A tryptophan on a short helix, beside a run of β-strand, is the landmark of this site on a FAS1-like dehydratase domain-containing protein from Propionibacteriaceae.

The target sequence is: MPISSEHVGRSYPPSAPYQVTAGKIAEFAAALGEDVAAHPDQAPPTFGVLLAGWQALFDDAELGLSLRRTMHTEQKFSYRRPLRAGDEVVATTTIAGVRVRGQVDMITVESSLDSTQGEHLGTVTASLFHTRPAPEALSDREDADE

The starting design, a 75-residue minibinder, is: RLLEAAKAHLGAAARAFDPREAGELRIRFHVPEDYEDLDRPLRVPADISFRSARTGVTRRARVTTDVFRGGIYRR

Predicted starting complex, target first:
């Protein structure tokens, strides 16, 4: 049941197309404190975080992942060009790597970003550390009903 | 939703890199090994780098930012 190297290569259905608009770019850039007027039609590189599909892993009950036990350790954005207003983007998310060490699952999740016109725009990759629940020794200690 | 995503990952540090070109942006969060106090956001160092596909030149910055448990995937 828990995530393991056997899940590497698991892919989730492509997202619905995401419409990149000047309005969404402006809202995102303003949240970062960036000067929108200098680049009104180009998204900052981190805009791709909104398109990343790693939520699918937490919705996949077979993996046994918990957001409470997950730390986001690395984020990577690789772009063939900046995302820009007018792009219609589909994200296809794949478990790219899993390494289990003790009670920690080291997970790499990659979302491929493609336009609805067939252009490959880049990839968004998250590295996550997921800590498995505490060993049963804690649950074997005396319960309050004694 | 969009605002929480920006706060979770970026703070002001992403402004240091303007991605007008093809390339790779990487952000590595240095989460403490002893992160047992899990009920609050972590304020952590982060290393940021951008490598231009056009020039091959890498620019780097180090910042402090907030990381929430679960990051941007709040329900």
């Amino acid at each position: 049941m828990p995530i393991s190297s056997e899940h590497v290569g698991r892919s989730y259905p492509p997202s619905a197309p995401y419409q990149v608009t000047a309005g969404k770019i402006a809202e995102f850039a303003a949240a970062l404190g960036e000067d929108v007027a200098a680049h009104p039609d180009q998204a900052p590189p981190t805009f791709g975080v909104l398109l990343a599909g790693w939520q699918a892993l937490f919705d996949d009950a077979e993996l046994g992942l918990s957001l409470r036990r997950t730390m986001h350790t690395e984020q990577k954005f690789s772009y063939r060009r900046p995302l820009r207003a007018g792009d219609e983007v589909v994200a296809t998310t794949t478990i790219a790597g899993v390494r289990v060490r003790g009670q920690v699952d080291m997970i790499t999740v990659e979302s491929s970003l493609d336009s609805t016109q067939g252009e490959h725009l880049g990839t968004v990759t998250a590295s996550l550390f997921h800590t498995r629940p505490a060993p049963e020794a804690l649950s074997d200690r005396e319960d309050a009903d004694e | 939703r969009l605002l929480e995503a920006a706060k979770a990952h970026l703070g002001a540090a992403a402004r240091a890199f303007d991605p007008r070109e093809a390339g790779e942006l990487r952000i590595r969060f240095h989460v403490p090994e002893d992160y047992e106090d899990l009920d609050r956001p972590l304020r952590v160092p982060a290393d940021i780098s951008f490598r231009s596909a056009r020039t091959g030149v890498t620019r780097r910055a180090r910042v402090t930012t907030d990381v929430f448990r679960g990051g941007i995937y709040r329900r």

All structures and changes in binding described here are computed, and none has been checked by experiment.

The binder's first strand pairs with the target strand running from Thr73 to Tyr79. Its helix lies across the target's Phe28, Ala31, Leu32, Thr46 and Leu50, and a loop near its C-terminus reaches that tryptophan, Trp54. Each mutant is made from the best design so far, the reference, and compared with it.

L2T/L10Q/E21Q is predicted to bind worse than the start, which remains the reference. The binder's helical Leu2 and Leu10 rest against the target's Leu50 and Thr46, respectively. Thr2 finds no steady partner and Gln10 only grazes Thr46, while loop position 21 is marginal either way. Trading two hydrophobic contacts for polar side chains is the likely cost.

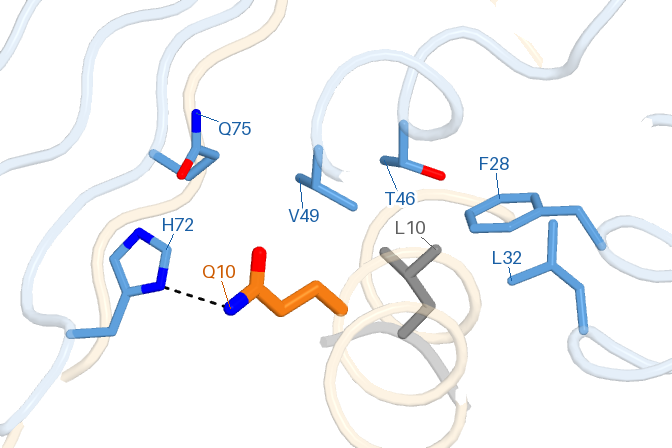
The L10Q edit near the target's Thr46, Val49 and Gln75, with the old side chain gray, the new one orange and target residues blue. Each close-up shows one of several predicted models, with close polar atoms joined by dashes; the text goes by what most predictions agree on, which may be fewer bonds.

For G23H/I27N/F29W, predicted binding is far worse, and the mutant is dropped. All three positions lie in the binder's pairing strand and keep their backbone hydrogen bonds. Trp29 even extends the phenylalanine's contacts from the target's His72 and Thr73 to Glu74 and Gln75, though the binder's His9 and Ala22 lose contacts. These changes do not explain so large a drop; asparagine's poor fit to β-structure may contribute.

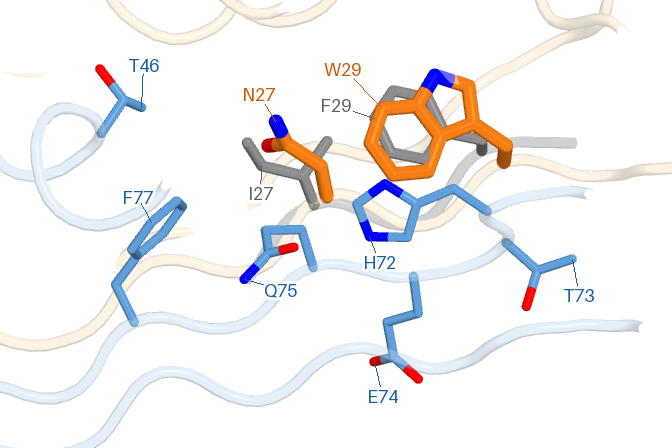
F29W and I27N beside the target's His72, Thr73, Glu74 and Gln75.

L25F/F68Y is predicted to bind better and becomes the reference. In the binder's pairing strand, Phe25 keeps the leucine's contacts with the target's Pro45 and Phe77 and adds Thr46. In the C-terminal loop, Tyr68 just brushes the target's Met71, where phenylalanine had no steady contact. An aromatic ring suits proline and phenylalanine neighbours, making position 25 the more plausible source, although neither edit is tested alone.

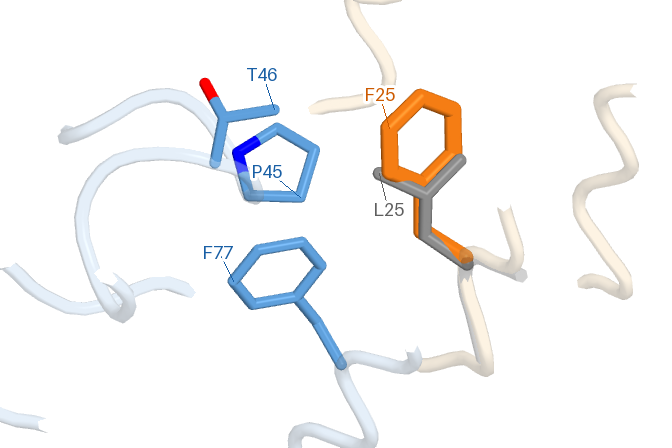
L25F with the target's Pro45, Thr46 and Phe77.

Predicted binding is better with L2F/D18S/Y35F, so these edits are carried forward. The binder's Phe2 touches the target's Val49 as well as Leu50. In the loop after the binder helix, Asp18 sat close to the target's like-charged Glu34, and Ser18 replaces that repulsion with a hydrogen bond. Loop position 35 meets the target's Met71 with either ring. Both the broader hydrophobic contact and the relieved charge could help.

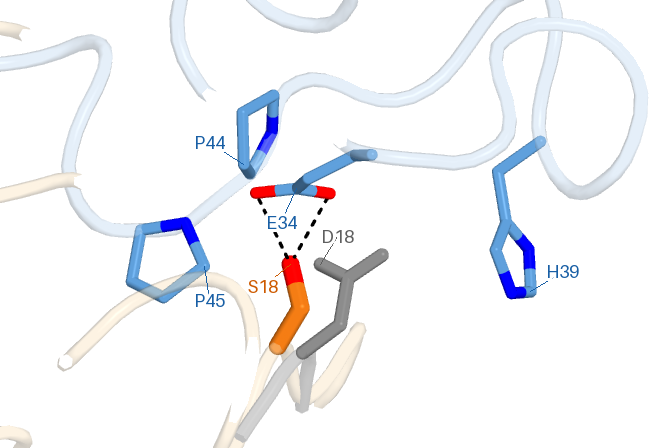
D18S near the target's Glu34, His39 and Pro44.

S18Y/F25M is predicted to bind worse and is set aside. The binder's Tyr18 leans against the target's Glu34 and Pro44 but gives up the serine's hydrogen bond, and nearby Arg20 of the binder loses its hold on the target's Gln42 and Ala43. Met25 reaches the same residues as Phe25, though a flexible chain may fill that space less well than a ring.

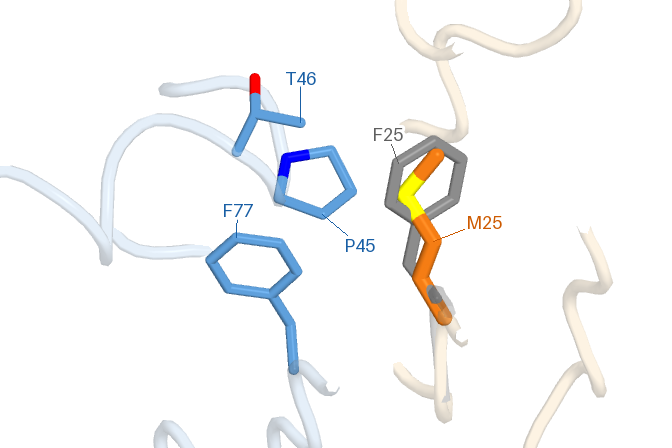
F25M against the target's Pro45, Thr46 and Phe77.

With K7R/E36R, predicted binding is about the same, and the reference stands. On the binder helix, Arg7 keeps the lysine's contact with the target's Ala31 and adds a hydrogen bond to its backbone, apparently worth little. Loop position 36 has no steady target contact with either charge.

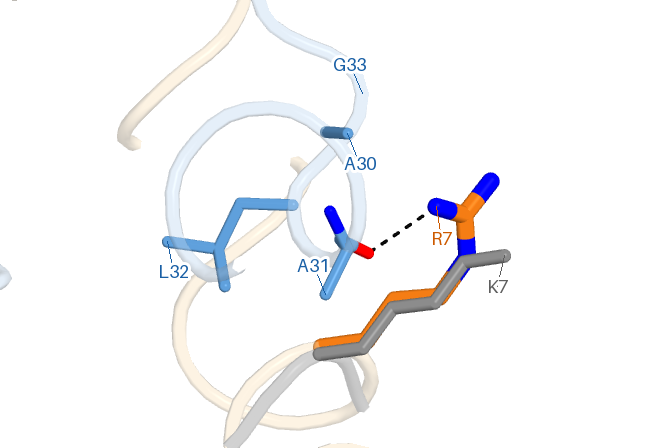
K7R beside the target's Ala31 and Leu32.

F35P/Y73F also leaves predicted binding essentially unchanged and is not kept. In the binder's C-terminal loop, Tyr73 touches only the target's Trp54, whereas Phe73 also reaches Phe58, Thr70, His72, Ala126 and Leu128. Losing the hydroxyl may let the ring settle into this largely hydrophobic pocket. However, the binder's Pro35 abandons the target's Met71, so a gain and a loss could be cancelling.

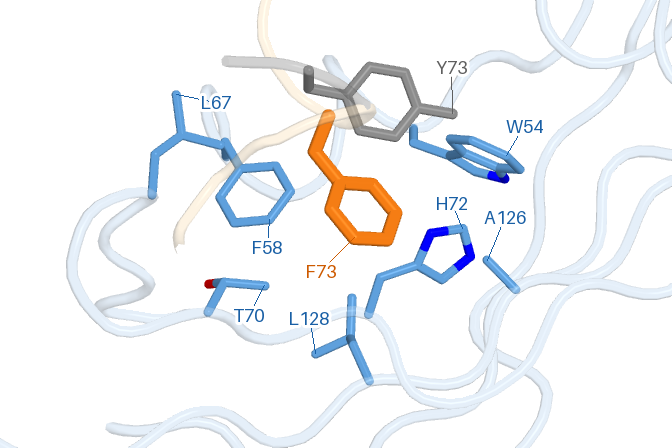
Y73F among the target's Trp54, Phe58, His72 and Leu128.

The mutant L10D/E36K is predicted to bind worse and is discarded. The binder's Leu10 covers the target's Thr46 and Val49, while Asp10 holds neither, and the binder's Phe2 and Tyr73 lose contacts too. Since position 36 still has no partner, the likely cause is a short, charged side chain facing a nonpolar surface.

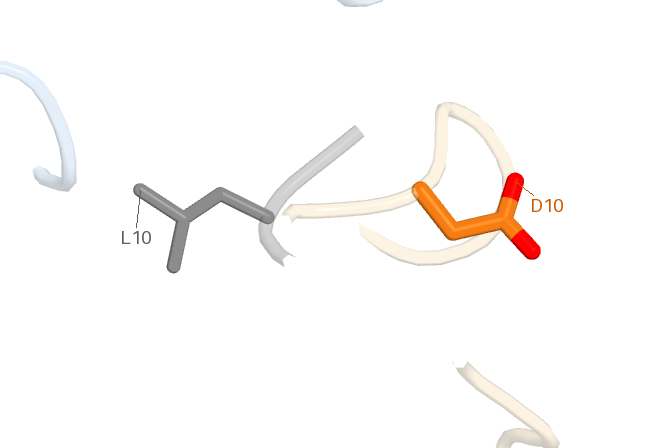
L10D, with the old binder laid onto the new pose and no target residue close enough to draw.

L10F/R28K is predicted to bind about as well as the reference, which stays. The binder's Phe10 retains the target's Thr46 and Val49 and adds Gln75, while strand position 28 only skims the target's Thr73 and Glu74 with either basic residue. Position 10 seems to need hydrophobic character, with no evident reward for extra size.

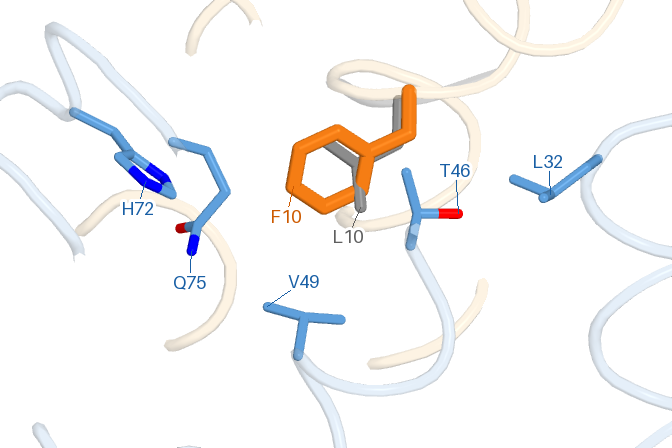
L10F near the target's Thr46, Val49 and Gln75.

Predicted binding is worse for L10D/A14V, and neither edit is retained. Asp10 again loses the target's Thr46 and Val49. A turn along the binder helix, Val14 keeps the alanine's contact with the target's Leu32 but not with Glu34. Both mutants containing Asp10 fare worse, which points to the aspartate and leaves the valine's share uncertain.

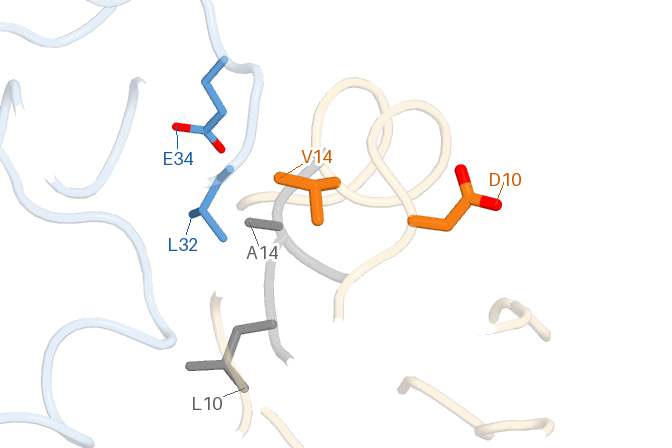
L10D and A14V with the target's Leu32 and Glu34, the old binder laid onto the new pose.

G11N/L38F is predicted to bind better and takes over as the reference. The binder's helical Gly11 scarcely reaches the target's Leu32, whereas Asn11 nestles against Phe28, Ala31 and Leu32 and hydrogen-bonds to Thr46. It appears to fill a gap while finding a partner for its amide. In the binder loop, Phe38 loses the leucine's contact with the target's Met71. The pose also shifts, moving the binder's Phe2 from the target's Val49 and Leu50 into the Trp54 pocket, so the gain may reflect the whole rearrangement.

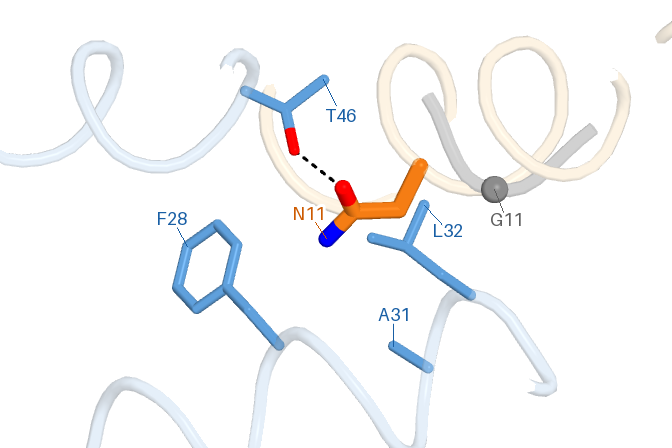
G11N among the target's Phe28, Ala31, Leu32 and Thr46.

F2L/F25Y makes no real difference to predicted binding and is not adopted. The binder's Phe2 contacts the target's Trp54, Leu67, Thr70, His72 and Leu128; Leu2 keeps Trp54 and Leu67 and picks up Phe58. Tyr25 preserves the contacts with the target's Pro45 and Phe77. Both swaps conserve the side chain's general character, which probably explains the tolerance.

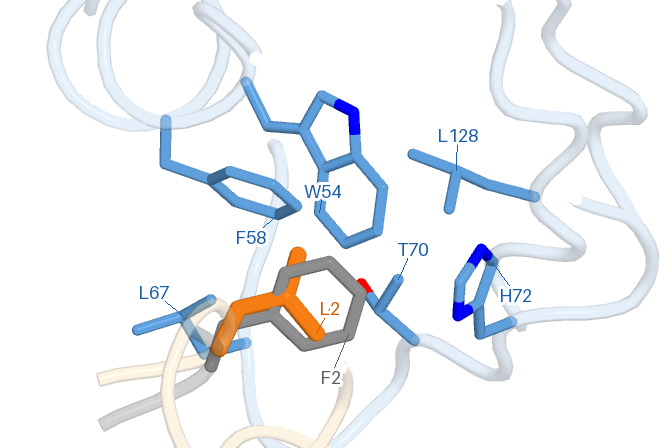
F2L with the target's Trp54, Phe58 and Leu67.

F2S/V67L is predicted to bind worse, leaving the reference in place. Of the target's pocket residues, the binder's Ser2 touches only Leu67. Position 67, in the binder's third strand, meets the target's Met71 before and after, and the binder's Glu33 loses its salt bridge to the target's Arg101. As with Thr2 earlier, a small polar residue seems a poor substitute for a large hydrophobic one.

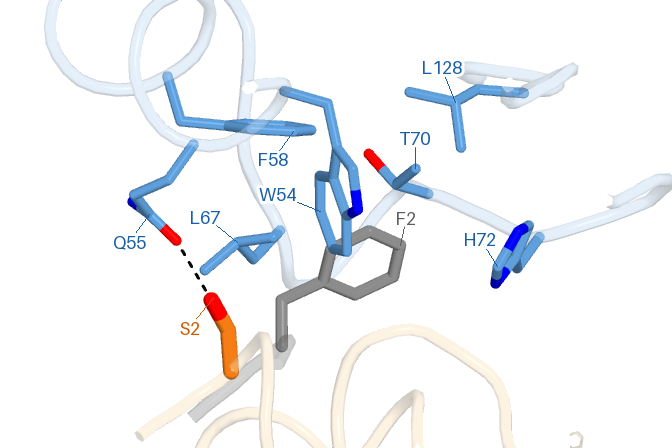
F2S near the target's Trp54, Leu67 and Leu128.

A22L/F25I is predicted to bind far worse and is dropped. Just before the binder's pairing strand, Leu22 extends the alanine's contact with the target's Arg80 to Tyr79 and Arg81. Ile25 still meets the target's Pro45 and Phe77, but the binder's Asn11 loses Phe28, Ala31 and its hydrogen bond to Thr46 on the target. The added bulk at 22 or the branched shape at 25 may unseat the helix; this pairing cannot distinguish them.

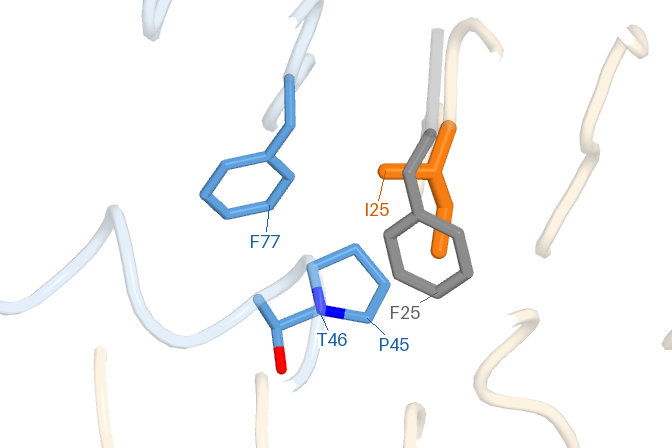
F25I beside the target's Pro45, Thr46 and Phe77.

With A14K/R15Y the prediction is worse binding, so the reference holds. On the binder helix, Arg15 hydrogen-bonds to the backbone of the target's Ala31 and lies against Leu32, whereas Tyr15 makes only glancing contacts. Lys14 does engage Leu32, but the binder's Asn11 loses touch with that residue and the target's Phe28. The lost hydrogen bond and looser helix contacts probably outweigh small gains elsewhere.

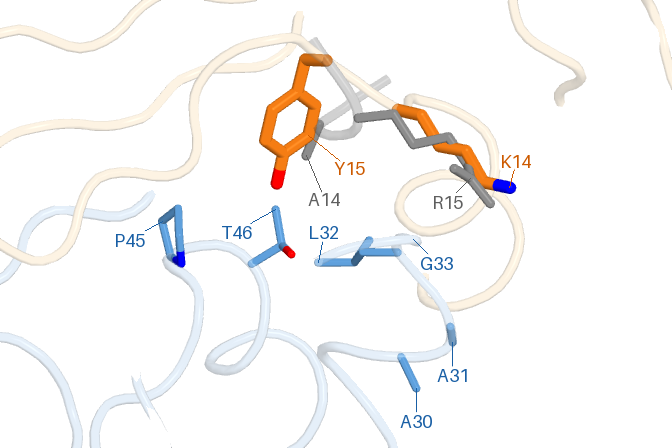
R15Y and A14K near the target's Ala31, Leu32 and Thr46.

R69P/G70L is predicted to bind better and becomes the reference. In the binder's C-terminal loop, Pro69 exchanges the arginine's hydrogen bond and contact with the target's Arg68 for contact with Met71. Leu70 keeps the glycine's backbone bond to the target's Thr70 and sets a side chain against Trp54, Leu67, Thr70 and His72. Filling that pocket more completely is a reasonable explanation, and proline may also stiffen the loop.

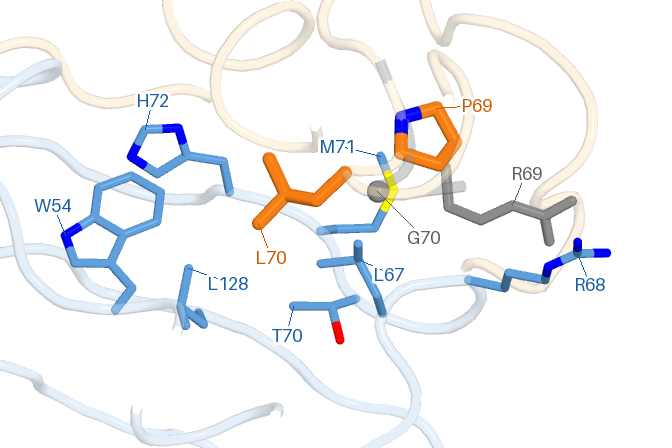
G70L and R69P with the target's Trp54, Leu67, Thr70, Met71 and His72.

That mutant is the best overall, combining L2F/G11N/D18S/L25F/Y35F/L38F/F68Y/R69P/G70L. It is predicted to bind far better than the start, and its interface is modelled with confidence.

Its sequence is: RFLEAAKAHLNAAARAFSPREAGEFRIRFHVPEDFEDFDRPLRVPADISFRSARTGVTRRARVTTDVYPLGIYRR

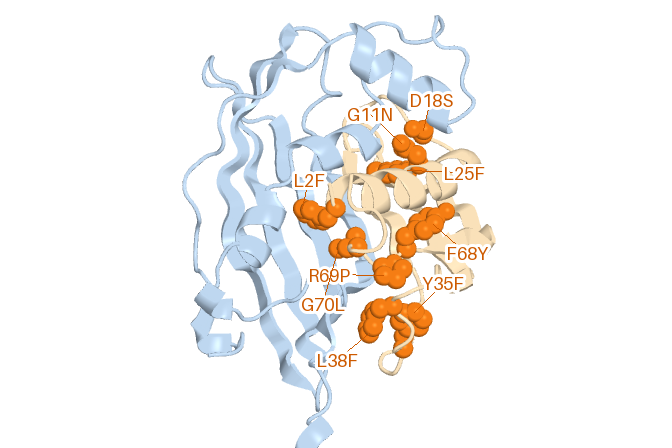
The final complex, target pale blue and binder pale orange, with side chains that differ from the start as orange spheres.

For this target, the predictions favor a binder strand paired along Thr73 to Tyr79, with hydrophobic anchors around it. The target's Trp54 and Leu67 pocket suits phenylalanine or leucine at binder position 2 and leucine at 70. Its Thr46 and Val49 want leucine or phenylalanine at binder position 10, and its Pro45 and Phe77 an aromatic ring at 25. Favored polar residues on the binder are Asn11 facing the target's Thr46, Arg15 at the backbone of Ala31, and a small, neutral residue at 18 near Glu34.

The predictions argue against polar or charged residues at binder positions 2 and 10 and, less cleanly because edits came together, against enlarging 14 or 22, putting methionine or isoleucine at 25, or remodelling several strand positions at once.